# Editing a nanobody against 3-hydroxyacyl-CoA dehydrogenase

The target, a bacterial 3-hydroxyacyl-CoA dehydrogenase: MKLQDKSVLITGAGSGLGFETCKILAAAGARVAGFDRDADALAGLAERIGTPLFTHALDVTDEEAVRLAVDRACEEFGAVHAVINCAGVGDAAKTVSRGEVFPSEVWHKVISINLTGTFNMVKYGALAMMRNEPDVETGERGVIVNTSSGAAKHGQMGQAAYAASKAGVLGLTLPVARDLAGDSIRVVAISPGLFDTAMVAGLPDKVRDALVQKMILFPNRMGTGAEFGALVQHIIENSYLNATSIDLDAGARMTNR

The starting nanobody, numbered sequentially along its chain: QVQLQESGGGLVQAGGSLRLSCATSTHLSDLILVAWFRQAPGKEREFVAVLRISGGYTDYANSVKNRFTISRDNAKNTVYLQMNSLKPEDTAVYYCAAIPNPFAPDSKKPLLNWGQGTQVTVSS

All structures and outcomes here came from computational predictions of the interface, not from measurements.

1. I99Y+F103Y+P105L changed the nanobody's CDR3 loop. F103 had rested against target M199 and L211, while I99 and P105 only grazed the target. The variant ranked worse, so the starting design remained the template. Y99 reached target L211, but Y103 moved to target K94 and L105 found no steady partner. The added hydroxyl at 103 may have suited the greasy patch poorly.

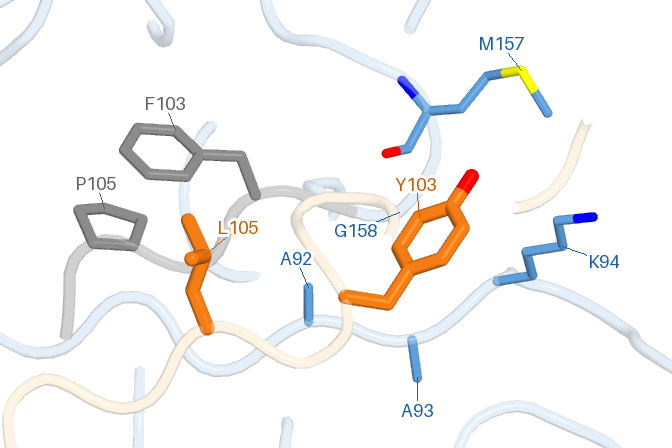
F103Y and P105L near target A92, K94 and M157, with the old binder overlaid on the new pose (old side chains gray, new ones orange, target residues blue). Only one of the repeated predictions is pictured each time, with dashes for its possible hydrogen bonds; the text goes by what most predictions agree on, which may be fewer bonds.

2. P102L+L111M altered two CDR3 residues: P102 had touched target A92 and G158, and L111 had lain against M199, V200 and L203. Predicted binding was unchanged, and the template stayed. L102 added target Q159, while M111 kept V200 and traded its other partners for L211. These hydrophobic swaps seemed only to redistribute the packing.

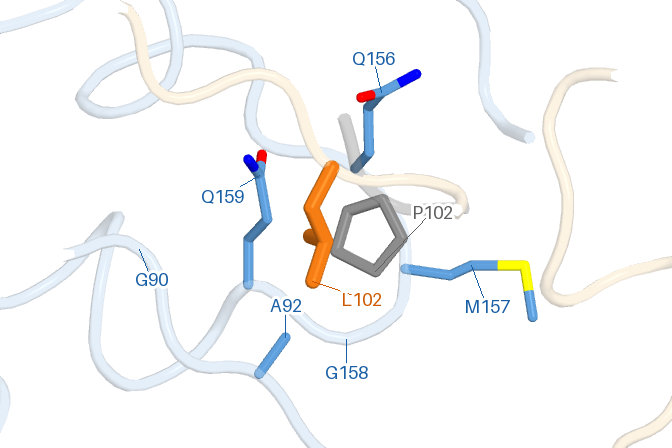
P102L beside target A92, G158 and Q159.

3. V50E+Y57M+A104G spanned CDR2 and CDR3. V50 and Y57 had both leaned on target A210, Y57 also on Q213, and A104 on G90. The variant ranked far worse and was dropped. It could not be placed reliably on the target, so its contacts were unknown. Burying a glutamate against alanine could have been costly, as could losing the tyrosine ring.

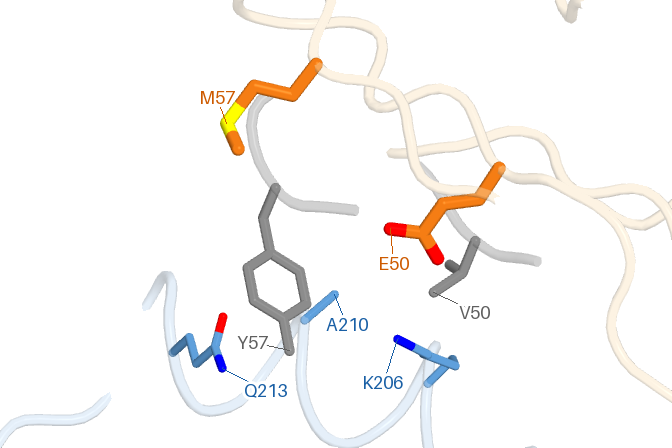
V50E and Y57M with target K206, A210 and Q213.

4. N101D+P102V+P105S stayed within CDR3, where P102 met target A92 and G158, N101 brushed M157 and R257, and P105 brushed M199. The ranking held about level, leaving the template in place. D101 and V102 made no lasting contact, but S105 settled against target V89 and G90 and hydrogen-bonded to D91. The gains may have offset the losses.

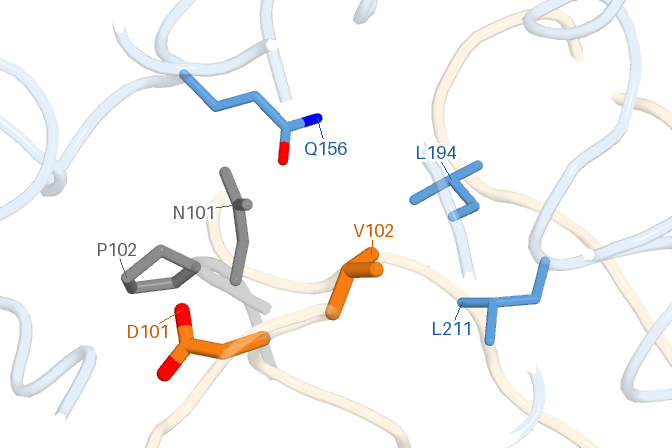
P102V and N101D near target Q156, L194 and L211, with the old binder overlaid on the new pose.

5. S29Q+L33V edited CDR1. S29 had skimmed target R257, and L33 had covered V207, A210 and L211 on a target helix. Predicted affinity stayed about the same, and neither edit was kept. Q29 lay against R257, while the shorter V33 lost V207. The nanobody's V50 picked up that contact, perhaps compensating.

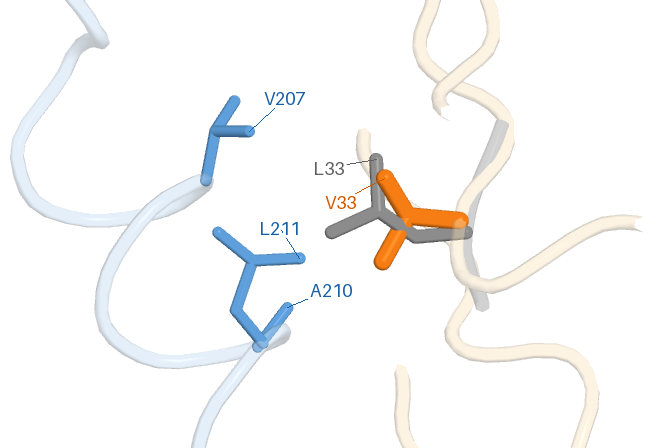
L33V facing target V207, A210 and L211.

6. R52Q+L112K replaced a CDR2 arginine that hydrogen-bonded to the backbone of target A210 and L211, and a CDR3 leucine that touched target L203. This variant was predicted to bind far more weakly and was discarded. No trustworthy pose emerged. Glutamine may have been too short to reach the backbone, and lysine would have put a charge beside a hydrophobic residue.

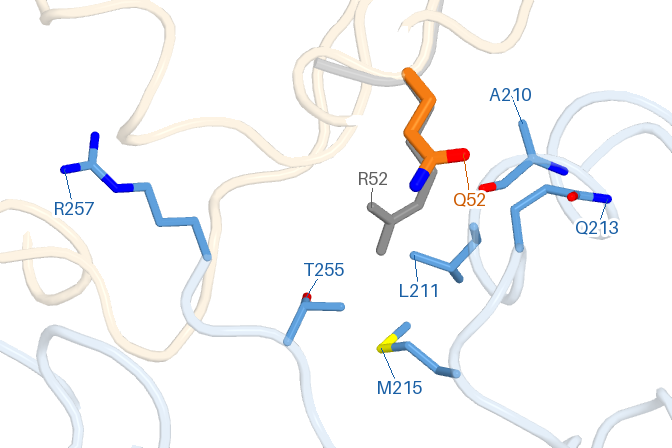
R52Q near target A210, L211 and Q213, with the variant overlaid on the template's pose.

7. L33I+P102L revisited L33, which sat on target V207, A210 and L211, and P102, which sat on A92 and G158. It ranked about even with the template, which was retained. I33 let go of V207, L102 shifted to target Q159, and the nanobody's D106 gained a salt bridge to target K166. Both edited sites appeared to tolerate another aliphatic side chain.

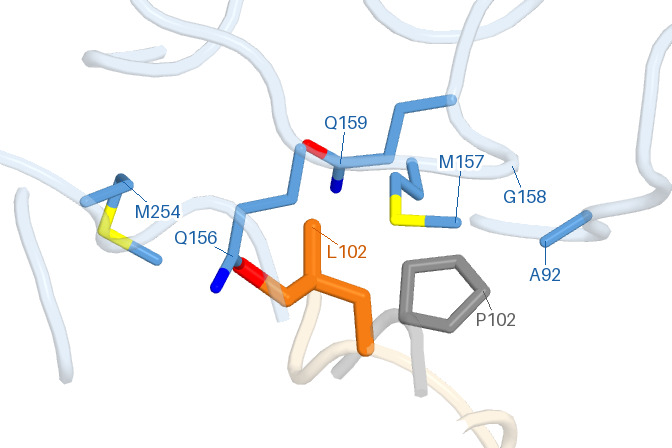
P102L among target A92, M157, G158 and Q159.

8. In L33T+R52K+S107G, the first two edits changed residues that gripped the target helix around A210 and L211; S107 in CDR3 had only skimmed target M199. Predicted binding was reduced, so the template stood. T33 held only L211, K52 bonded to the backbone of L211 and Q213 rather than A210, and G107 still skimmed M199. A small polar residue at 33 probably covered the helix less well, though lysine may have shared the blame.

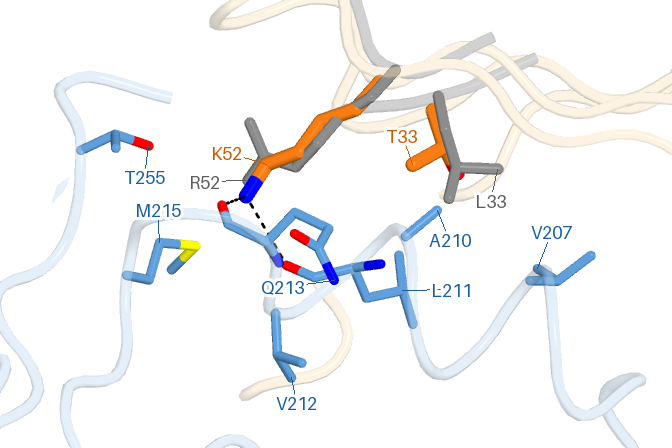
R52K and L33T against target V207, A210, L211 and Q213.

9. N101S+A104D+K108S returned to CDR3. A104 had rested on target G90, while N101 lightly touched M157 and R257, and K108 lightly touched S15 and D36. The variant ranked better and became the template. D104 hydrogen-bonded to the backbone of G90, despite lying near the like charge of target D91, and the serines made little or no contact. That bond may have helped, but no edit was tested alone.

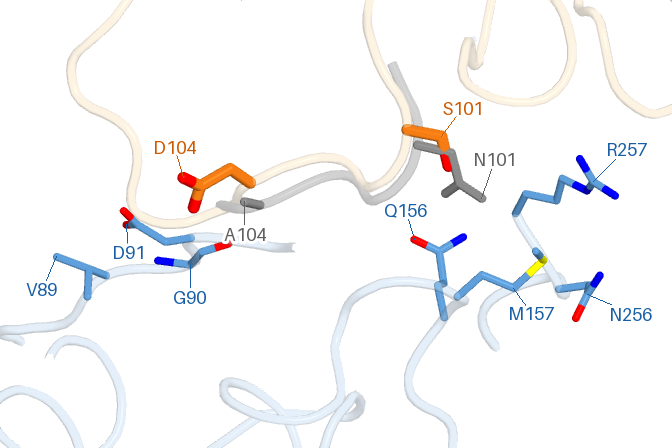
A104D and N101S with target G90, D91, M157 and R257.

10. I32A+L33Y+D104Y changed I32 and L33 in CDR1, both in contact with target L211, along with the aspartate bonded to target G90. Predicted affinity decreased sharply, and the edits were dropped. Y104 kept that bond and spread onto target A92, Q159 and Y162. However, A32 lost touch, Y33 lost target A210, and the nanobody's V50 and R52 lost their hold on the helix. The bulky ring at 33 may have displaced these neighbors.

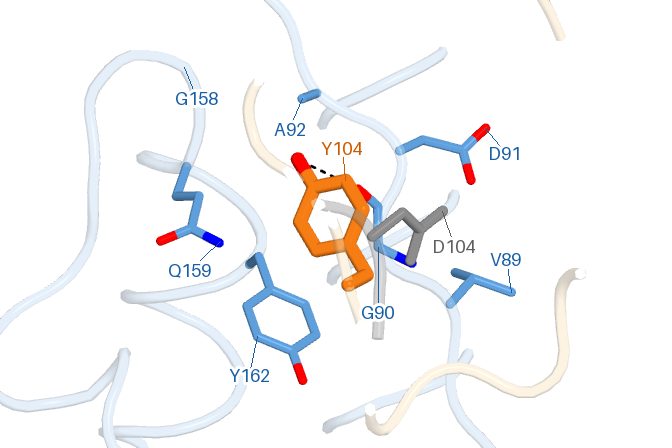
D104Y beside target G90, A92, Q159 and Y162.

11. T26A+P100S+P105A changed one CDR1 residue and two CDR3 prolines. T26 and P100 had no steady partners, and P105 grazed target Y162 and M199. Predicted binding improved, making this the new template. The new side chains touched little, with A105 just reaching target L17, Y162, P192 and T197. Elsewhere, the nanobody's I99 met target L211 and D106 packed against Y162, while D104 lost its bond to G90. Removing prolines may have let the loop settle differently.

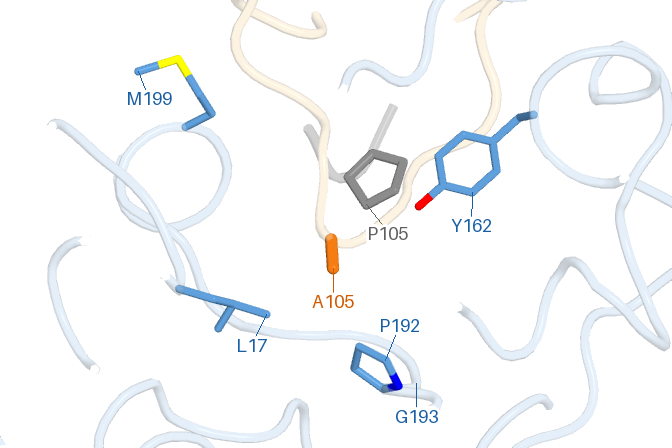
P105A near target L17, Y162, P192 and M199.

12. F103T+D104F moved the aromatic ring one place along CDR3. F103 had nestled among target L194, V200, L211 and M222, and D104 had lain against Y162. The result ranked far worse, and the template was kept. F104 reached target G90, Q159 and Y162, but T103 had no stable contact. Threonine was probably too small and polar to fill the hydrophobic pocket.

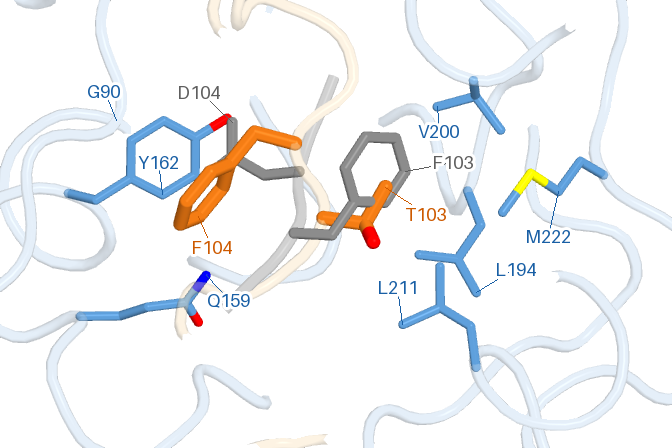
F103T and D104F with target Y162, L194, V200, L211 and M222.

13. I99A+S108K trimmed a CDR3 residue that touched target L211 and restored lysine at 108, where serine had grazed target M199. The variant was predicted to bind more tightly and took over as the template. A99 lost its contact, and K108 only brushed target S15, G88 and A198. The gain looked indirect: the nanobody's F103 met target M199, and L111 formed a backbone-to-backbone hydrogen bond with it. A smaller residue at 99 may have made room.

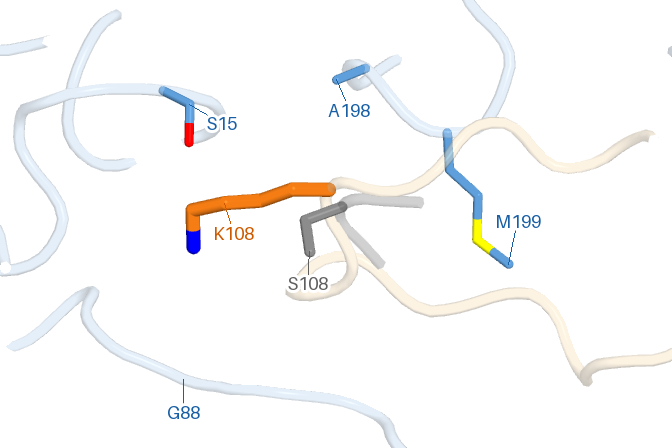
S108K near target S15, G88, A198 and M199.

14. V34M+A105P+K108S combined a CDR1 edit with two CDR3 reversals. V34 had no steady target contact, A105 lightly touched target L17, Y162, F195 and T197, and K108 skimmed S15, G88 and A198. It ranked worse and was set aside. P105 pressed on L17, while M34 and S108 touched little or nothing. These contacts did not explain the decline, though proline may have constrained the loop.

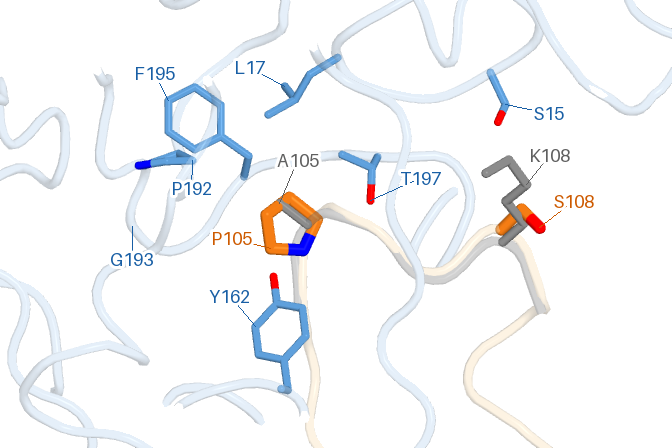
A105P and K108S near target S15, L17, Y162 and T197.

15. A26T+A105P+D106E changed the free-standing A26, the lightly engaged A105, and D106 in CDR3. That aspartate had lain on target G88 and V89, hydrogen-bonded to Y162 and formed a salt bridge with K166. Predicted affinity decreased, so the template remained. E106 preserved these interactions, T26 grazed target R98, and P105 met L17 and bonded to T197 through its backbone. The nanobody's F103 lost target M222, however, suggesting that the proline or the longer acid had shifted the loop.

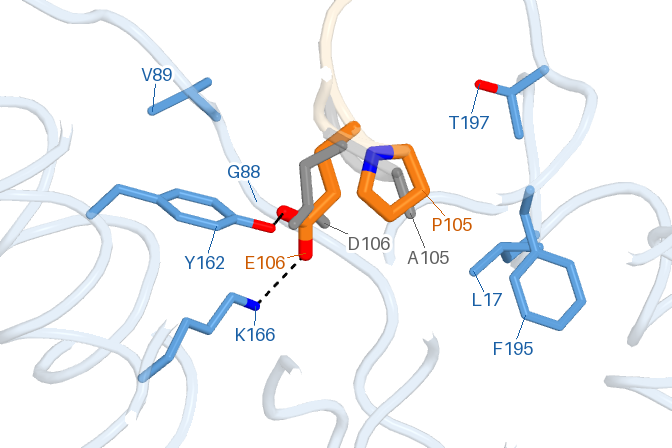
D106E and A105P with target L17, Y162, K166 and T197.

16. Y57H+D106Y+S107L replaced Y57, which leaned on target A210 and Q213; D106, the partner of target Y162 and K166; and S107, which touched M199. Predicted binding was greatly reduced, and the edits were not kept. H57 and L107 retained the old partners, but Y106 exchanged the salt bridge for a hydrogen bond to K166. F103 lost target M199 and L211, and L111 lost its backbone bond. Losing the charge and adding bulk probably unseated CDR3.

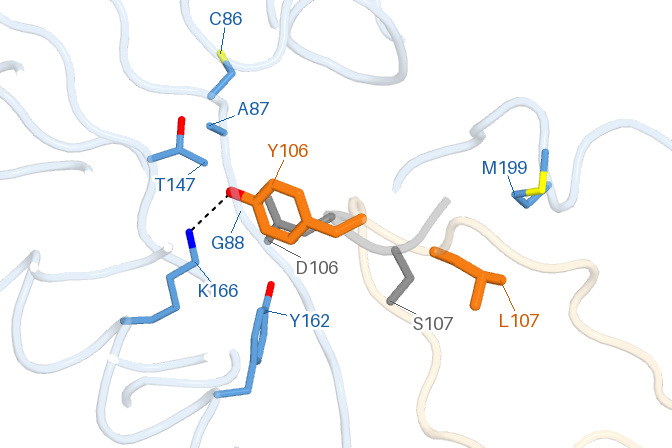
D106Y and S107L with target G88, Y162, K166 and M199.

The best design was variant 13, which carried T26A+I99A+P100S+N101S+A104D+P105A. It ranked far better than the start, with a confidently predicted interface.

Its sequence: QVQLQESGGGLVQAGGSLRLSCATSAHLSDLILVAWFRQAPGKEREFVAVLRISGGYTDYANSVKNRFTISRDNAKNTVYLQMNSLKPEDTAVYYCAAASSPFDADSKKPLLNWGQGTQVTVSS

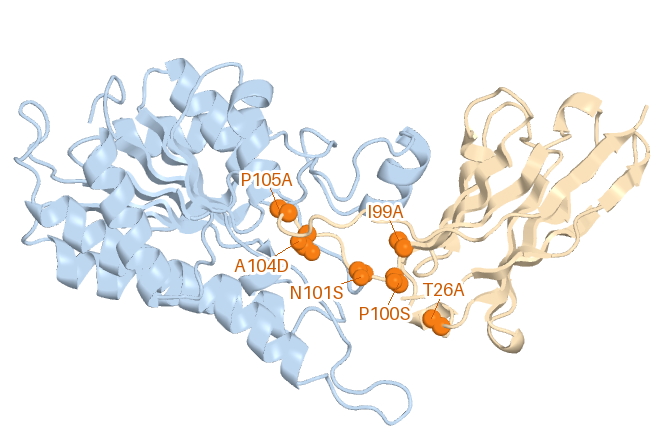
The final complex, with the target pale blue, the nanobody pale orange and side chains that differ from the start shown as orange spheres.

For this target, the predictions favored a CDR3 with phenylalanine at 103, filling the hydrophobic pocket of target L194, F195, M199, V200, L211 and M222, and aspartate at 106, pairing with target Y162 and K166. Leucines at 111 and 112 covered target L203. Small residues at 99, 100, 101 and 105 accompanied the gains, although edits always came in groups.

Along the target helix, the predictions favored an aliphatic residue at nanobody position 33, valine at 50 and arginine at 52 for backbone hydrogen bonds. Y57 also leaned on this helix, and framework F37 and F47 met target P204. The nanobody's D59 formed a salt bridge with target K206, as D30 did with K94 and R98, though these were never edited.

The changes to avoid, judging from lower-ranked variants, were charges at 50 or 112, polar replacements at 33 or 103, aromatic rings at 33, 104 or 106, loss of R52, and a return to proline at 105.